Student: How does a nanobody grip a site of strands and loops, where oily side chains lie beside polar ones and burying a polar group means replacing its bonds to water? Our target is the CUB domain of the zinc metalloproteinase NAS-39 from Caenorhabditis elegans.

Target: CGGYLKASNGSISSPNFPEMYPNSKTCIWEIEAPDGYHIFLNFTKFNVEGMKTECAYDYVKIGDSEKLCGEYHEALLFTTPRNRVRIEFSSDSSVERDGFFANFIAD

Starting nanobody: QVQLVETGGGLVQAGGSLRLSCATSGFIIIFVPMGWYRQAPGKERELVASITYSGNTNYADSVKGRFTISRDNAKNTISLEMNSLKPDDTAVYYCNILGKRHRGLFNWGQGTQVTVSS

In silico complex, binder last:
């Protein structure tokens, strides 16, 4: 999981998506769009273990954002400040959820 | 569809202050470029303040020095601080994404009425 993505569009997801993600996993994506573009991220599925106020266990982090966790039934939308973004997914040793799926597009 | 909810309007005397707030239900809009717009009766909706991806702000000449747009990512809100209000600021105020490429995803809310009496 993870990797370097130099593209104008694509997708990322938790490992095993749409099945539950594994324990004790760390995935790191680096997405690079052309110079002068921003990256618009649309998380159409998001269910990551944790309390939304704390995310002490499992989380997704987008660039310098606070950690994200919990279950969202509506889309999570982000625009990056630059043409490159690091996205981190981390799961601890217990409790799995369905994970996430996100589309991205340079715009 | 993203639903945008504006609050904080009201009736205020000229020279007064108000703080508007823009929130969504169940969405996280982090670093999404946002603007505050206003529409007075019989006029077209106009952009009065905006905040970009990097936090840079821009203002219409008619509100410069009086209005301040800010973003609170922890609360998932966009705010407009309005000071030194004038009767000409009377309008319904709306928040939305800047530009039109994602407008199909971001519907206009009902807005919040600001009325400034002389």
């Amino acid at each position: 999981c993870g990797g370097y993505l130099k593209a104008s569009n694509g997708s990322i997801s938790s490992p095993n998506f749409p099945e539950m993600y594994p324990n004790s996993k760390t995935c790191i994506w680096e997405i690079e769009a052309p110079d002068g573009y921003h990256i618009f991220l649309n998380f159409t599925k998001f269910n990551v273990e944790g309390m939304k106020t704390e995310c002490a266990y499992d989380y997704v982090k987008i660039g310098d954002s606070e950690k994200l966790c919990g279950e969202y039934h509506e889309a999570l939308l982000f625009t990056t400040p630059r043409n490159r973004v690091r996205i981190e997914f981390s799961s601890d040793s217990s409790v799995e959820r369905d994970g996430f799926f996100a589309n991205f597009i340079a715009d | 569809q993203v639903q945008l909810v504006e609050t904080g309007g009201g009736l205020v005397q000229a020279g007064g202050s108000l703080r508007l707030s823009c929130a969504t239900s169940g969405f996280i809009i982090i670093f999404v470029p946002m603007g505050w717009y206003r529409q007075a009766p019989g006029k077209e909706r106009e952009l009065v303040a905006s905040i970009t991806y990097s936090g840079n702000t821009n203002y219409a000449d008619s509100v410069k020095g009086r209005f301040t747009i800010s973003r609170d990512n922890a609360k998932n809100t966009i705010s407009l601080e309005m000071n030194s209000l004038k009767p000409d600021d009377t309008a319904v105020y709306y928040c939305n994404i800047l530009g039109k490429r994602h407008r199909g995803l971001f519907n206009w809310g009902q807005g919040t009425q600001v009325t400034v009496s002389s």

Tutor: None of these binders has been made or tested, so every structure and outcome is a prediction. Numbering runs sequentially along each chain, without an antibody scheme. Each step makes replacements in the template, the best design so far. Initially that is your nanobody, which has no reliable modelled pose.

Student: What does G26->E, in CDR1, do to binding?

Tutor: It weakens predicted binding. Glutamate adds charge and restricts a flexible backbone, but neither version docks convincingly, so contacts offer no explanation.

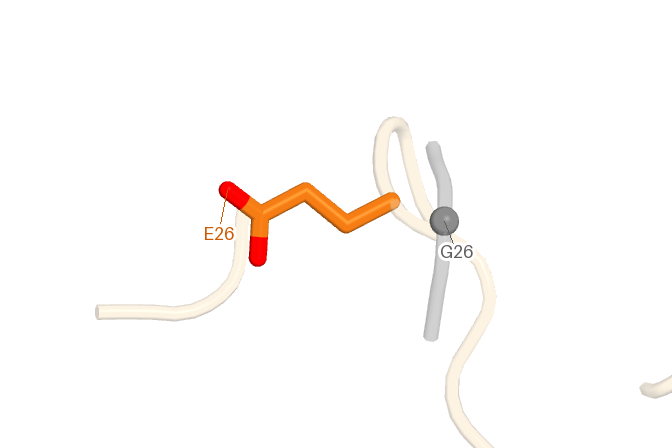
G26->E, with the old binder overlaid on the new pose and no target residue near enough to draw; close-ups show old side chains gray, new ones orange and target residues blue. These views use one predicted model apiece and draw its polar contacts as dashes; the text counts only contacts that most of the models share.

Student: Is binding preserved, improved or reduced following I28->L/V32->I in CDR1, joined by Y53->F in CDR2?

Tutor: Reduced, in the prediction. These replacements reshape two aliphatic side chains and remove a hydroxyl. The pose stays uncertain, and we keep the starting template.

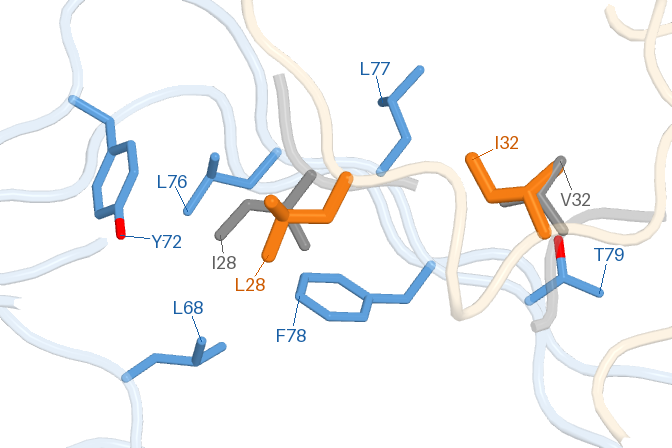
I28->L/V32->I near target L68, Y72 and L76 through T79.

Student: Is it a worse binder after R103->F, in CDR3?

Tutor: No, it is predicted to bind better, and a credible pose appears. Binder F103 rests against target F40, N42, N103, F104 and I105. A flat, neutral ring probably suits this partly hydrophobic strand surface better than a flexible, charged arginine. This becomes the template.

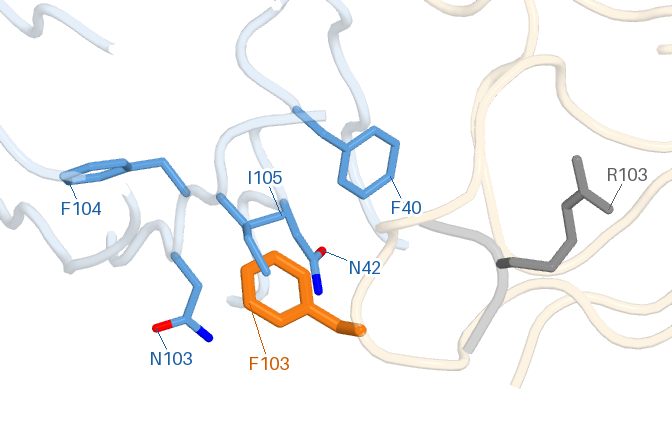
R103->F beside target F40, N42 and N103 through I105, with the old binder overlaid on the new pose.

Student: What does F103->L do?

Tutor: It greatly weakens predicted binding, and the pose becomes unreliable. Leucine is hydrophobic too, so the patch around target F40 and I105 seems to need the ring's breadth or flatness as well.

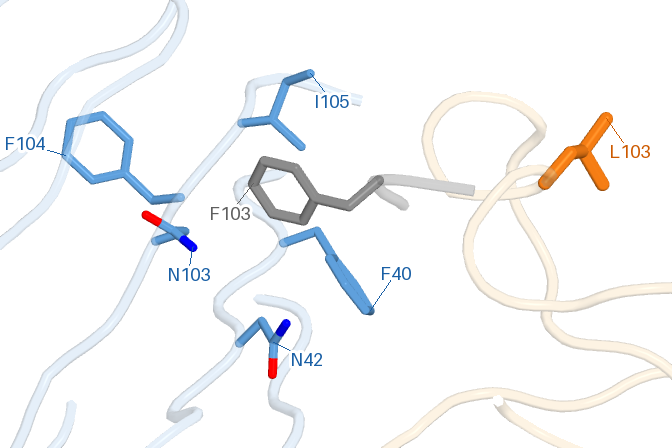
F103->L overlaid on the earlier pose, beside target F40, N42 and N103 through I105.

Student: How does binding fare with I28->T/P33->A/Y53->S?

Tutor: It improves greatly in the model, giving a new template. Binder I28 lies against target Y72 and L76 and shares a backbone hydrogen bond with A75, whereas T28 only grazes A75. Binder Y53 brushes target T79 and P81; S53 has no lasting contact. Binder A33 keeps proline's packing on target T79 and adds a backbone hydrogen bond to it. Alanine has the backbone NH that proline lacks, a plausible reason for the gain, though no replacement is isolated.

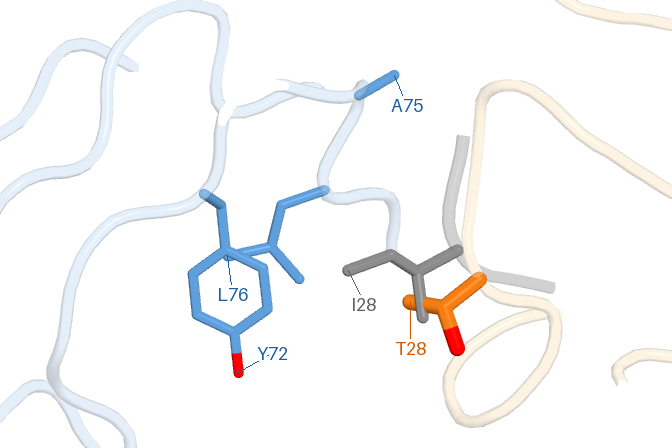
I28->T beside target Y72, A75 and L76.

Student: Does V32->F/K100->R/F106->A make a worse binder?

Tutor: Yes, a far worse one by prediction, with no dependable pose. In the template, V32 packs against target L77 and F78, F106 also meets L77, and K100 makes a backbone hydrogen bond to target D107. Crowding at 32 or lost packing at 106 could each contribute.

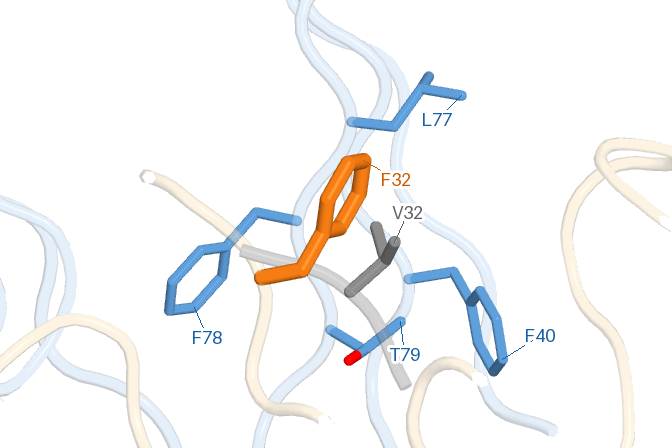
V32->F near target F40, L77, F78 and T79.

Student: What is the effect of F31->W/F103->N/L105->Y?

Tutor: Modelled binding weakens. Binder W31 retains phenylalanine's contacts with target L68, L76 and F78, and its backbone bond with T79. Asparagine at binder 103 leaves the ring's patch. Binder 105 shifts from target L77 to F40, and binder H102 picks up target D107. Losing the ring is a likely cost, although this combination still docks.

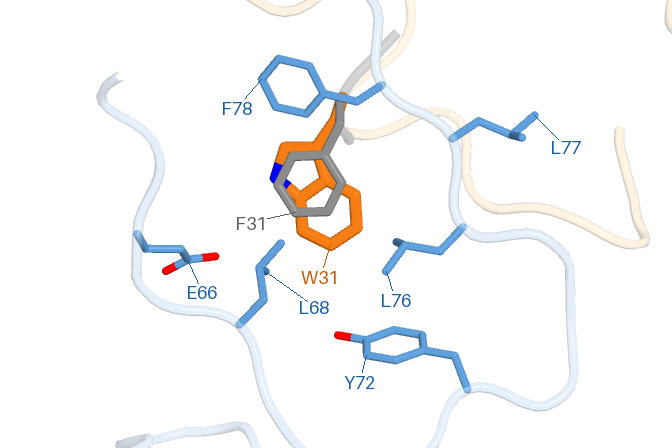
F31->W among target L68, Y72, L76, L77 and F78.

Student: Is binding preserved with F103->W alone?

Tutor: No, it is predicted to fall sharply. Tryptophan touches the same target residues as phenylalanine, but binder L105 loses target L77. The larger ring may displace the neighboring part of CDR3.

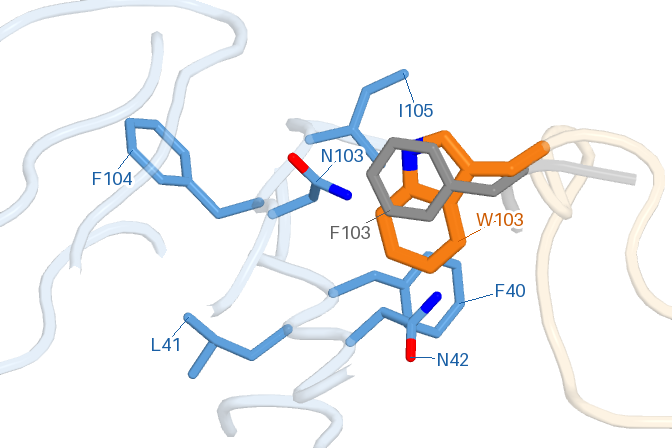
F103->W against target F40, N42 and N103 through I105.

Student: Is it a poorer binder after T28->E/F31->Q/R101->K?

Tutor: Yes, much poorer in the model, and its placement is uncertain. Glutamate adds charge near target A75, and glutamine puts a polar amide where a ring meets target L68, L76 and F78. Binder R101 lies along target I105 and D107, hydrogen bonding with A106 and D107, which lysine may not reproduce. Their shares of the loss are unknown.

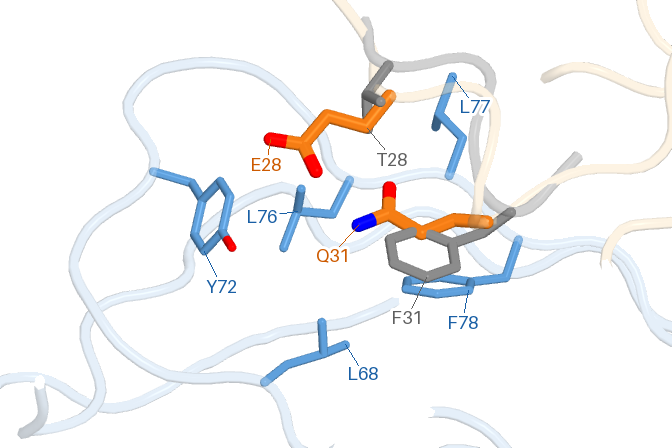
F31->Q/T28->E near target L68, Y72 and L76 through F78.

Student: What does F27->L, in CDR1, do to binding?

Tutor: It strongly weakens predicted binding, leaving no trustworthy pose. Binder F27 sits against target L77. The smaller leucine may cover it poorly or give CDR1 less support.

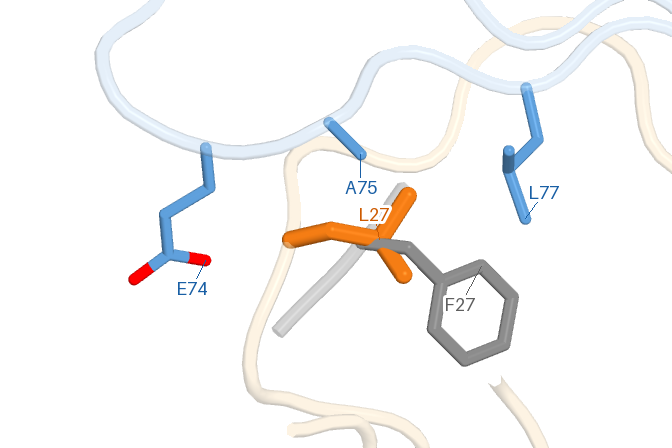
F27->L near target E74, A75 and L77.

Student: Is binding improved or reduced following G26->L/F27->Y/L105->F?

Tutor: Reduced, the model says. Binder L26 loses glycine's backbone bond with target A75 and only skims E74 and A75. Binder Y27 and F105 keep target L77, adding A75 and F40 respectively, while binder T28 gains Y72, L76 and a backbone bond with A75. However, binder V32, A33 and R101 lose their packing on target F78, T79 and I105 respectively. The gains apparently fail to cover those losses.

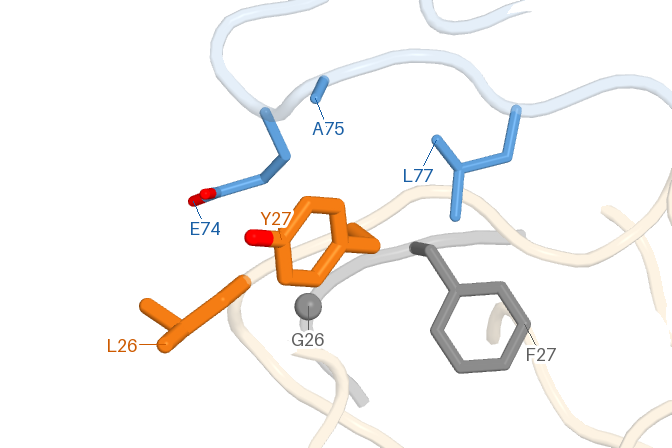
F27->Y/G26->L beside target E74, A75 and L77.

Student: Does F31->M leave a worse binder?

Tutor: Yes, it is expected to bind far worse. Methionine keeps target F78 and the backbone bond with T79, but loses L68 and L76. A thin, flexible chain seems unable to span this hydrophobic cluster as a ring does.

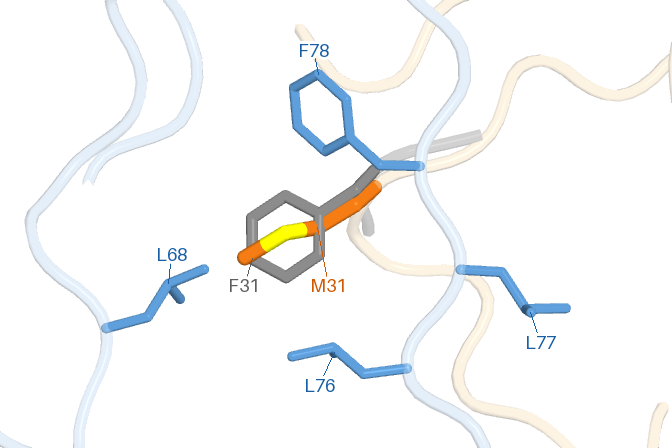
F31->M beside target L68 and L76 through F78.

Student: What happens with K100->R/H102->R/F103->S?

Tutor: Predicted binding weakens greatly, and no pose is convincing. Binder H102 and F103 both lie against target F40 in the template, so trading their rings for a charged chain and a small hydroxyl probably strips that packing. The effect at binder 100, whose backbone bonds to target D107, cannot be separated.

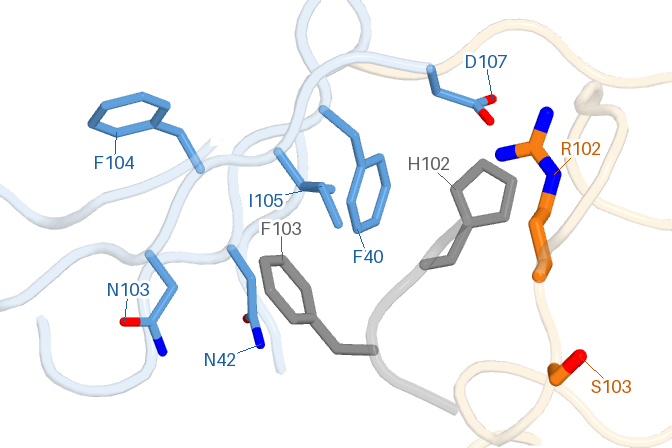
F103->S/H102->R overlaid on the earlier pose, near target F40, N42, I105 and D107.

Student: Does binding hold after G99->K/F103->M/L105->K, all in CDR3?

Tutor: No, computed binding is heavily reduced, without a reliable pose. Lysine replaces both a glycine that just reaches target D107 and a leucine that contacts target L77, while methionine removes the ring at binder 103. Charge beside a leucine and lost aromatic packing are both plausible costs.

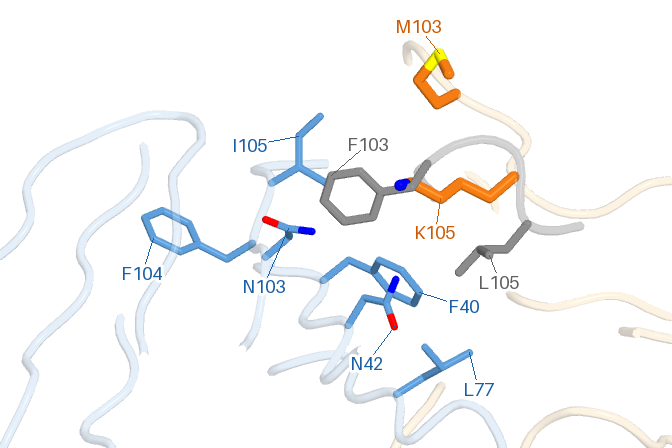
F103->M/L105->K overlaid on the earlier pose, near target F40, N42, L77 and I105.

Student: Is it worse than the template after V32->S?

Tutor: Yes, far worse in the prediction, and the docking becomes doubtful. Valine fits against target L77 and F78. Serine offers less nonpolar surface and a hydroxyl those side chains cannot bond with, which probably explains it.

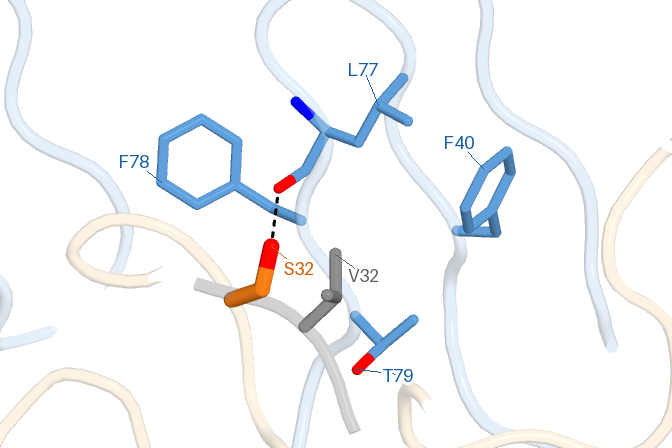
V32->S near target F40, L77, F78 and T79.

Student: What does I97->L, at the base of CDR3, do?

Tutor: It weakens modelled binding. Both isomers touch target F40, but binder R101 stops packing against target D107, and binder L105 loses target L77. Isoleucine's branching near the backbone may help position the loop.

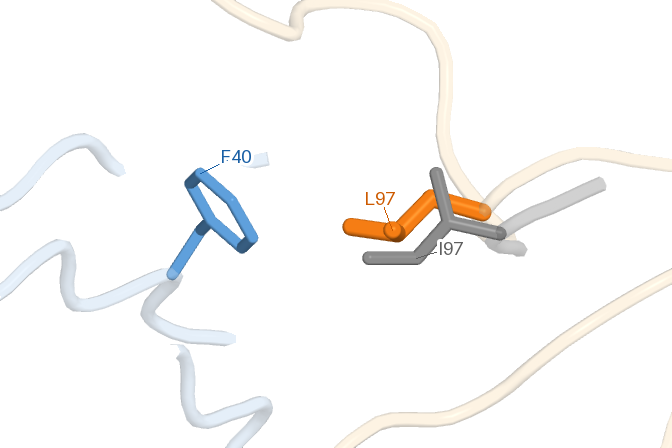
I97->L beside target F40.

Student: Is binding preserved, improved or reduced following G26->K?

Tutor: Greatly reduced, by prediction. Lysine only brushes target E74 and loses the backbone bond with A75, although binder S53 gains a hydrogen bond to the backbone of target T79. Since leucine also loses the A75 bond, and glutamate fares poorly in the starting design, glycine's small size or backbone freedom may matter here.

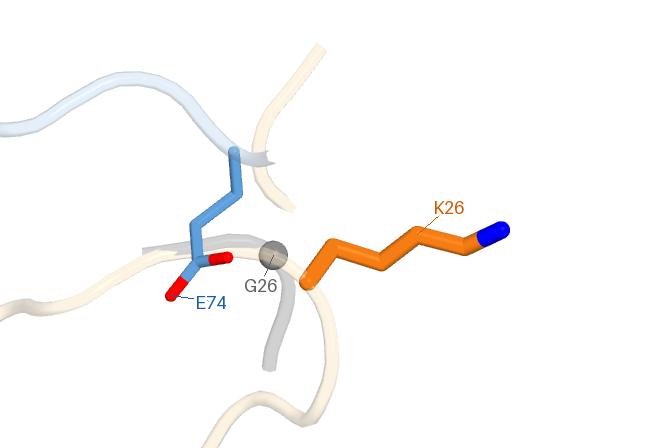
G26->K beside target E74.

Student: Does H102->R on its own make a worse binder?

Tutor: Yes, it is predicted to bind much worse. Histidine leans on target F40, whereas arginine finds no stable partner, and binder L105 again loses target L77. A compact ring seems to suit this spot better than a long, charged chain.

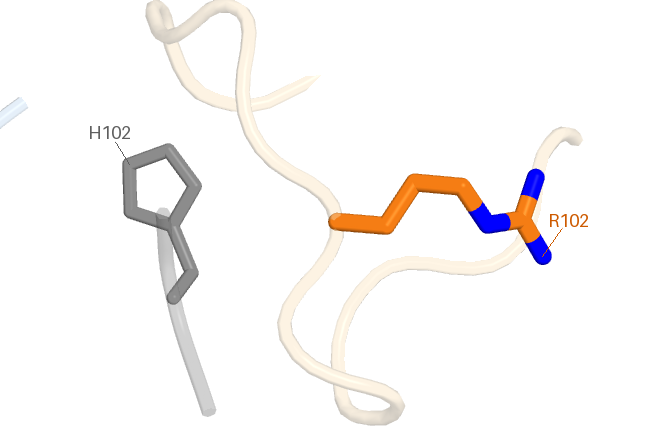
H102->R, with the old binder overlaid on the new pose and no target residue near enough to draw.

Student: What does I29->F, in CDR1, do to binding?

Tutor: It strengthens predicted binding and is carried forward. Neither side chain holds a contact with the target. However, neighboring binder T28 now packs against target Y72 and E74 and forms a backbone hydrogen bond with A75. The ring may act indirectly by shaping CDR1.

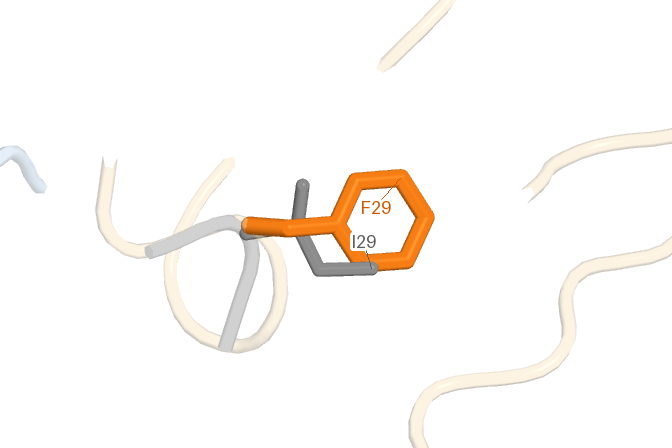
I29->F, with no target residue near enough to draw.

Student: Which design is best overall?

Tutor: That one, carrying I28->T/I29->F/P33->A/Y53->S/R103->F. Its modelled interface is confident, and it is predicted to bind far better than the start.

Final nanobody: QVQLVETGGGLVQAGGSLRLSCATSGFTFIFVAMGWYRQAPGKERELVASITSSGNTNYADSVKGRFTISRDNAKNTISLEMNSLKPDDTAVYYCNILGKRHFGLFNWGQGTQVTVSS

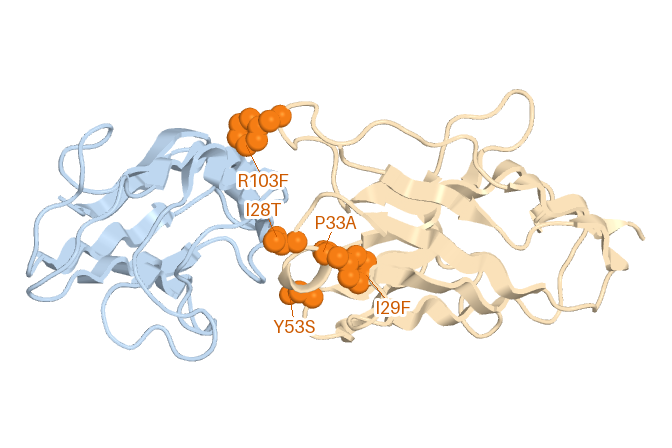
The final complex, with the target pale blue, the binder pale orange and side chains differing from the start as orange spheres.

Student: So what does this target want from a binder?

Tutor: The predictions favor hydrophobic packing on two neighboring surfaces, supported by backbone hydrogen bonds.

In CDR1, they favor F31 across target L68, L76 and F78, F27 against L77, and the compact V32 against L77 and F78. Binder G26 and T28 pair with the backbone of target A75, and binder F31 and A33 bond with target T79. Binder F29 appears to help indirectly, while T28, A33 and S53 are supported only as a group.

In CDR3, they favor phenylalanine at 103, over target F40, N42 and N103 through I105. Binder I97 and H102 also meet target F40, binder L105 and F106 cover target L77, and binder K100 and R101 make backbone bonds to target D107.

They disfavor side chains at binder 26, aliphatic substitutes for the rings at 27, 31 and 103, tryptophan at 103, serine at 32, leucine at 97 and arginine at 102. Shape seems to count as much as hydrophobicity here, since a replacement can keep its own contacts and still cost its neighbors theirs.